# Tuning a minibinder against a nucleotide pyrophosphohydrolase

The surface covered by this binder consisted largely of loops, with exposed backbone groups available for hydrogen bonding among aromatic rings, prolines and other nonpolar side chains. It belonged to a (deoxy)nucleoside triphosphate pyrophosphohydrolase from an uncultured Butyricicoccus species. All structures and binding outcomes described here were computational predictions, and none came from an assay.

Target sequence: MIEVAAVILQAQDGKILICRRGAGGNCAYLWEFPGGKREQGESIEACAVRECQEELGIEVELDGVYDTHFFAYPDKEIAFTFFMGKIKSGTPTLYVHSGLCWVTRDELGQFTFCPADCELIARLMREAV

Starting sequence of the 91-residue minibinder: SKAILEELFGNGRKYKGSFAEMKLMMTPRIMEYVKKYGLTAEMVEEVVEEDPENVFARYGLARLMQTWPDSDEEAERGLAILESVQAEMNQ

At the start, the binder's helix 2 set K23, T27 and M31 against the target stretch from G109 to C118. Helix 4 bridged that stretch and the target loop around C27, while helix 5 lay across target Y29 and reached T112. This sequence served as the first working design, meaning the best design so far, on which each mutation was made and against which it was judged.

## Step 1: D72S

Judged against the working design, the D72S variant's predicted hold on the target was looser. Binder D72, in helix 5, had formed a hydrogen bond with the backbone of target G24, whereas serine made no lasting contact. The shorter side chain probably could not reach the loop, and a new contact between binder T27 and target P115 did not compensate. Aspartate was kept.

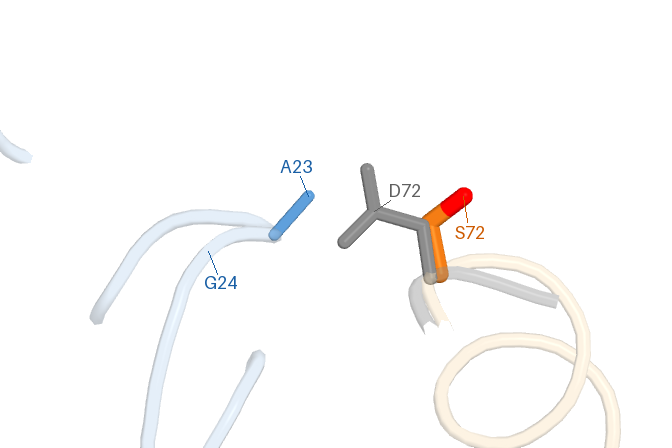
Binder mutation D72S is shown near target A23 and G24, with the old side chain in gray, the new one in orange and target residues in blue. The close-ups each come from a single predicted structure, whose polar contacts are dashed; the text counts only contacts that most of the models share.

## Step 2: Q66Y

Variant Q66Y behaved in the prediction as a severely compromised binder. From helix 4, Q66 had made backbone-to-backbone hydrogen bonds with target C27 and A28, bonded additionally to the A28 backbone, and rested against L30. With tyrosine, the binder could not be placed reliably, so there were no new contacts to interpret. A rigid ring may have been too bulky where the two backbones ran so close. The mutation was dropped.

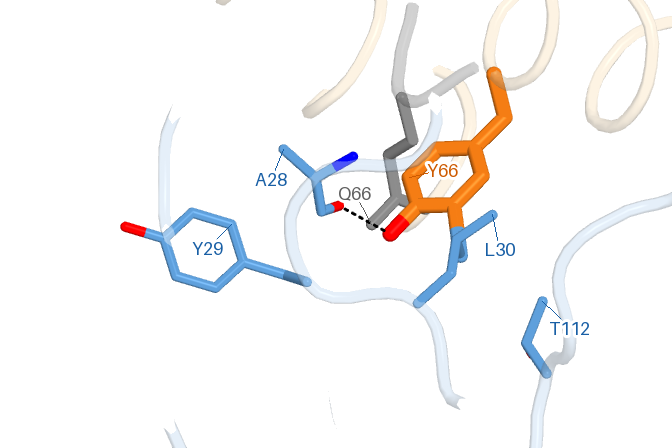
Binder mutation Q66Y is shown with target A28, Y29, L30 and T112.

## Step 3: A20G

Given A20G, binding was expected to diminish. Both alanine and glycine at this helix 2 position only grazed target G109, so the contacts did not explain the loss. Glycine's flexibility generally destabilizes helices, which may have mattered one turn from binder K23 and its hydrogen bonds to the target. Alanine stayed.

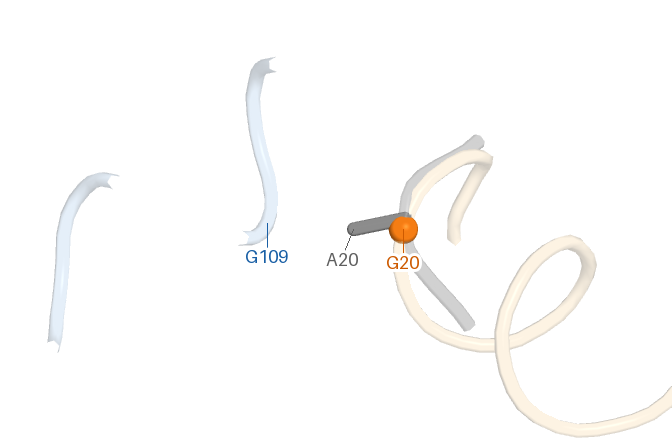
Binder mutation A20G is shown beside target G109.

## Step 4: L82M

With L82M in place, the binder was predicted to outbind the working design by a wide margin. Methionine in helix 5 lay against target T112, as leucine had, and the differences appeared elsewhere. Binder A20 settled onto target G109, and binder Q86 gained a hydrogen bond to the backbone of target Q110, while binder R63 lost contact with T112. The longer, unbranched side chain may have let the helices seat better on this stretch. L82M entered the working design.

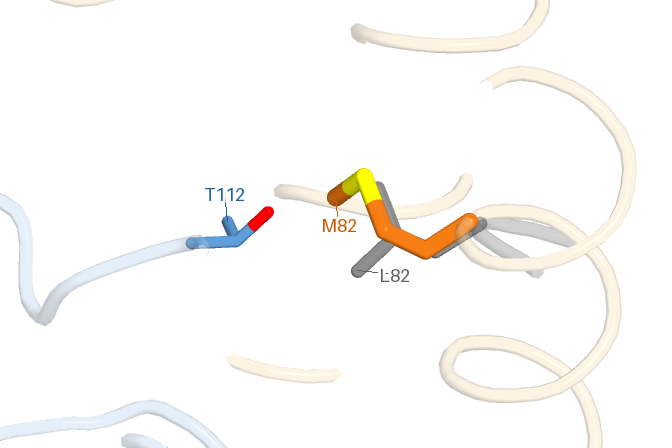
Binder mutation L82M is shown beside target T112.

## Step 5: M31E

The M31E variant's computed grip was far weaker than that of the working design. M31, in helix 2, had rested on target P115. Glutamate touched both P115 and F71, but binder K23 lost its packing against target T112. Placing a carboxylate between nonpolar rings probably stripped it of water without supplying a charged partner, a cost that extra contact would not repay. The mutation was rejected.

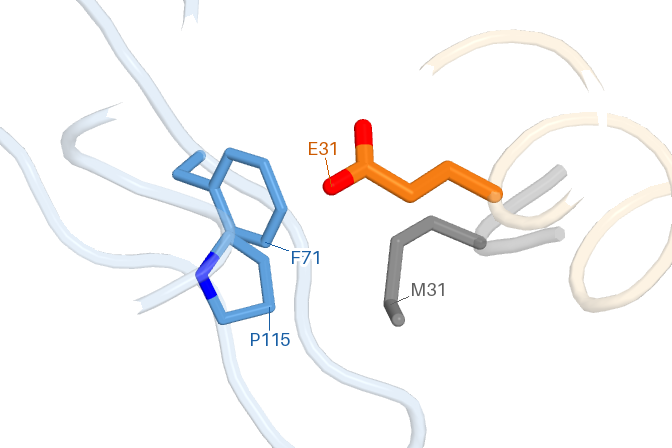
Binder mutation M31E is shown with target F71 and P115.

## Step 6: M31R

Variant M31R was modelled as a much poorer binder than the working design. Arginine exchanged methionine's contact with target P115 for one with F71, and binder K23 again stopped packing against target T112. Since both signs of charge fared badly, the likeliest reading was that this patch preferred a nonpolar partner. Methionine remained.

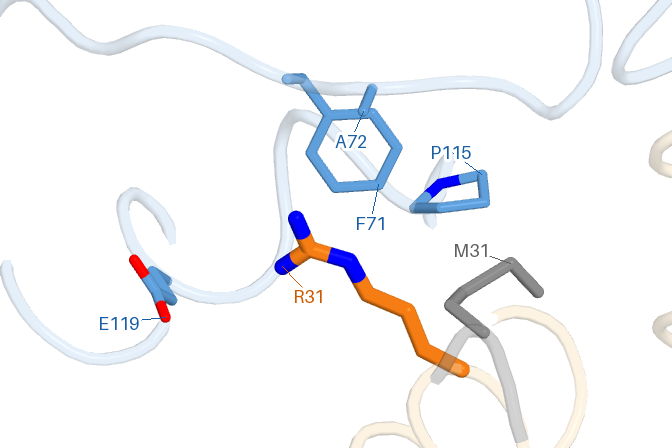
Binder mutation M31R is shown with target F71, A72, P115 and E119.

## Step 7: T27D

For T27D, the expectation was sharply reduced binding. Aspartate at this helix 2 position preserved threonine's contact with target C118. Around target T112, however, binder K23 and M82 lost their packing while R63 regained its own. A charge beside the largely nonpolar cysteine was probably unfavorable and may have shifted the binder. The working design kept threonine.

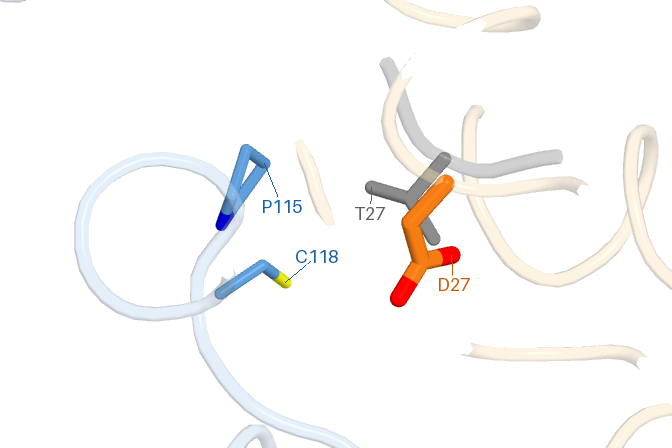
Binder mutation T27D is shown with target P115 and C118.

## Step 8: T67L

Carrying T67L, the binder was predicted to fall far short of the working design. Leucine in helix 4 retained threonine's backbone hydrogen bond with target C27 and its contact with P115. Elsewhere, binder W68 lost target Y73, and binder D72 lost its bond to target G24. Binder M31, R63 and D72 gained contacts with target F71, T112 and A23, respectively. The larger side chain may have wedged the neighboring binder loop out of position. T67L was set aside.

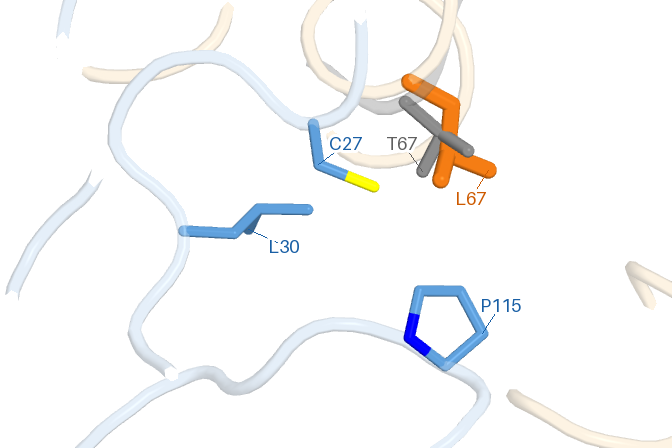
Binder mutation T67L is shown with target C27, L30 and P115.

## Step 9: Q66M

Compared with the working design, the Q66M variant had a firmer predicted hold. The backbone-to-backbone bonds with target C27 and A28 survived. Methionine gave up glutamine's additional bond to A28 but lay against Y29 as well as L30. Taken with the tyrosine result, this suggested a site that rewarded nonpolar surface on a slender, flexible side chain. Q66M joined L82M in the working design.

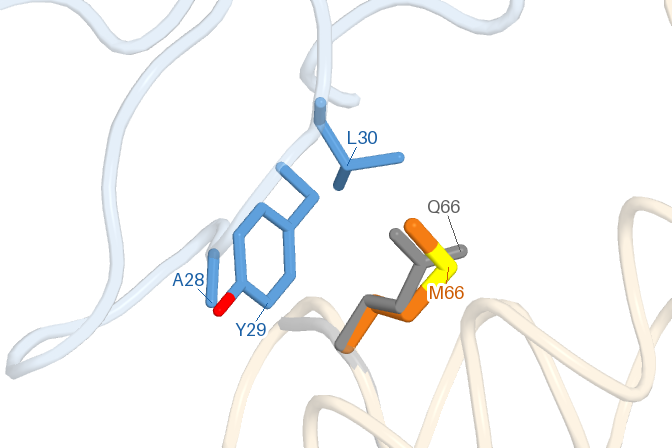
Binder mutation Q66M is shown with target A28, Y29 and L30.

## Step 10: R63M

Variant R63M behaved computationally as an improved binder. Arginine in helix 4 had bonded to the backbone of target F113, whereas methionine nestled against target L30 and P115. Binder T27 also reached P115, and the bond from binder E76 to target Y29, seen in the starting design, reappeared. Filling the nonpolar space between the two target segments was apparently worth more than a hydrogen bond from a charged group. R63M was carried forward too.

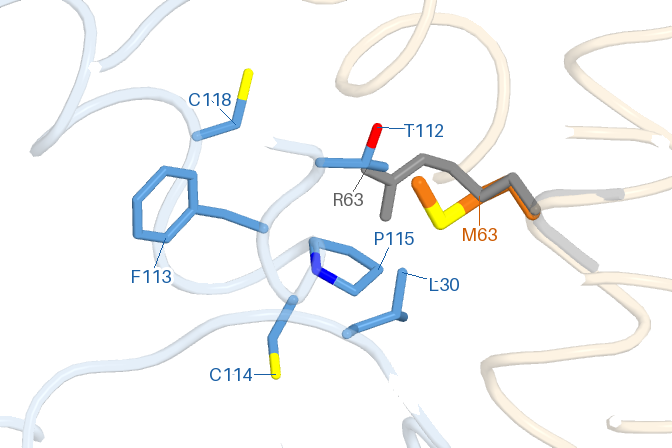
Binder mutation R63M is shown with target L30, T112, F113, C114, P115 and C118.

## Step 11: A75G

Given A75G, expected binding was essentially unaltered. Alanine in helix 5 had rested against target Y29, while glycine only brushed A28 and Y29. The methyl group seemed to contribute little, perhaps because binder M66, E76 and L79 also covered that ring. With no clear gain, alanine stayed.

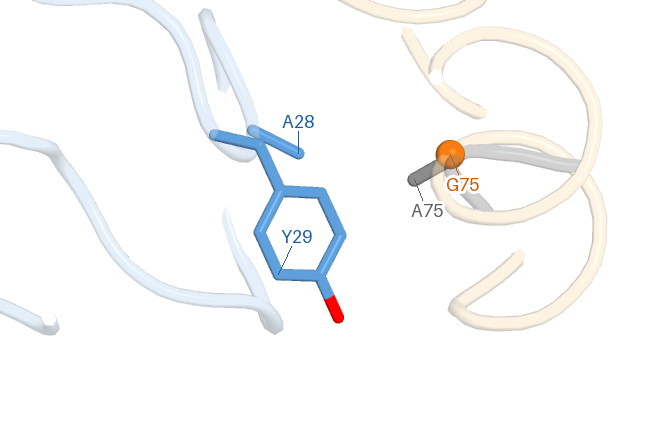
Binder mutation A75G is shown with target A28 and Y29.

## Step 12: Q86A

With Q86A in place, the binder was predicted to roughly match the working design. Alanine in helix 5 lost glutamine's hydrogen bond to the backbone of target Q110 and made no persistent contact. The bond from binder E76 to target Y29 also disappeared. Hydrogen bonds at an interface's edge often add little because water can replace them, which may have applied here. Glutamine was retained.

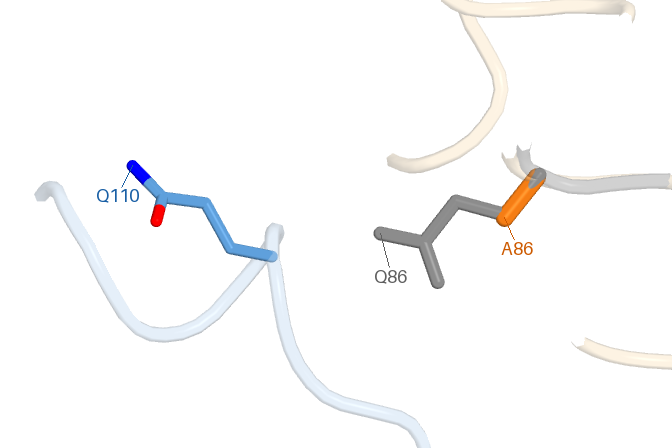
Binder mutation Q86A is shown beside target Q110.

## Step 13: E76Q

The E76Q variant's modelled hold was about as firm as the working design's. Like glutamate, glutamine in helix 5 both touched and hydrogen-bonded to target Y29, while binder D72 switched its bond from target G24 to Y29. The negative charge therefore seemed dispensable. The working design was left unchanged.

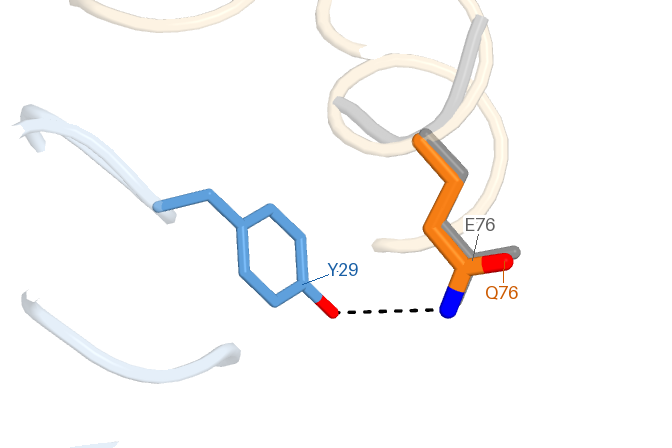
Binder mutation E76Q is shown beside target Y29.

## Step 14: T27Y

Variant T27Y emerged from the prediction as a far weaker binder. Tyrosine kept threonine's contacts with target P115 and C118, added F71, and formed a hydrogen bond to the P115 backbone. However, binder M63 lost target L30. The ring may have crowded the interface, disturbing the existing fit even as it made contacts of its own. It was not adopted.

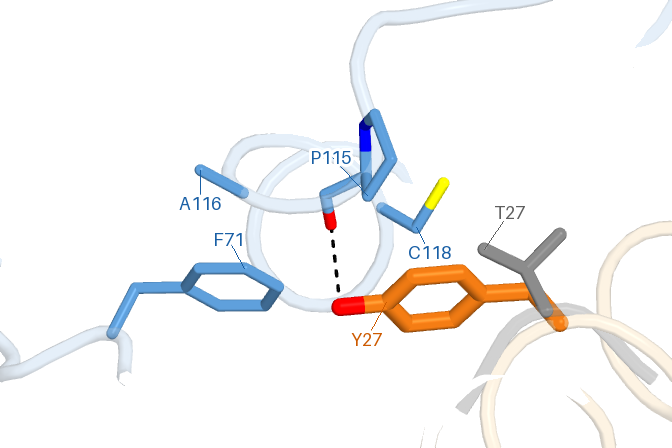
Binder mutation T27Y is shown with target F71, P115, A116 and C118.

## Step 15: A75M

For A75M, binding was expected to decline. Methionine reached target A23 and A28 in addition to alanine's partner, Y29, and binder P28 gained contact with target C118. Meanwhile, binder D72 lost its bond to target G24, and binder E76 lost both its bond and its packing with Y29. Since glycine had been tolerated, the trouble was probably excess bulk displacing these neighbors. Alanine was kept.

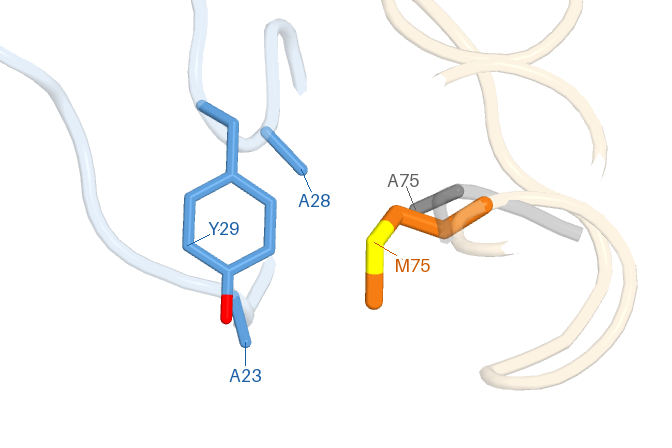
Binder mutation A75M is shown with target A23, A28 and Y29.

## Step 16: T27I

With T27I in place, the binder was predicted to underperform the working design. Isoleucine touched target P115 and C118 just as threonine had, so the contacts offered no explanation. The loss was milder than with aspartate or tyrosine, consistent with a site that preferred a small, uncharged residue. Threonine remained.

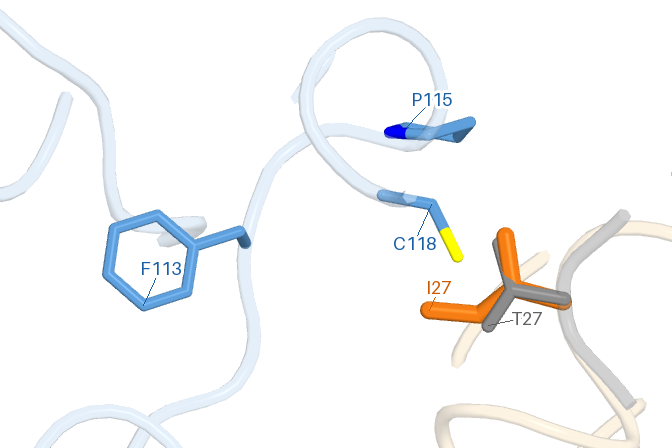
Binder mutation T27I is shown with target F113, P115 and C118.

## The final design

The best design combined R63M, Q66M and L82M. Its interface was modelled with confidence, and it was predicted to bind far better than the starting design.

Final sequence: SKAILEELFGNGRKYKGSFAEMKLMMTPRIMEYVKKYGLTAEMVEEVVEEDPENVFARYGLAMLMMTWPDSDEEAERGLAIMESVQAEMNQ

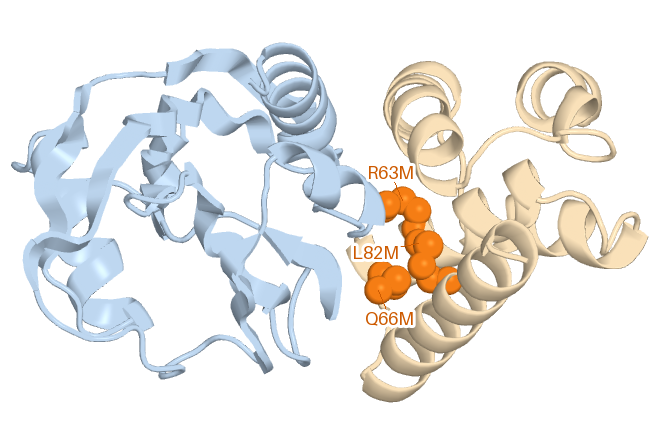
The whole final complex is shown with the target in pale blue, the binder in pale orange and the side chains of R63M, Q66M and L82M as orange spheres.

## What this target wanted from a binder

The predictions favored flexible nonpolar side chains at the center of the interface. Methionine suited binder position 31 against target F71 and P115, position 63 against L30 and P115, position 66 against Y29 and L30, and position 82 against T112. Hydrogen bonds accompanied this packing, from the binder backbone at 66 and 67 to the target's C27 loop, and from binder K23 to target G109, F111 and T112. Binder K23, W68 and L79 all contacted the target but were never mutated, so their importance remained untested.

Elsewhere on the binder, the predictions favored compact threonines at 27 and 67, alanine over glycine at 20, a small residue at 75, and aspartate over serine at 72. The charge at 76 and the hydrogen bond at 86 appeared optional. They disfavored either charge at 31, aspartate at 27, tyrosine at 66, and added bulk at 27, 67 or 75, even when a larger side chain touched more of the target.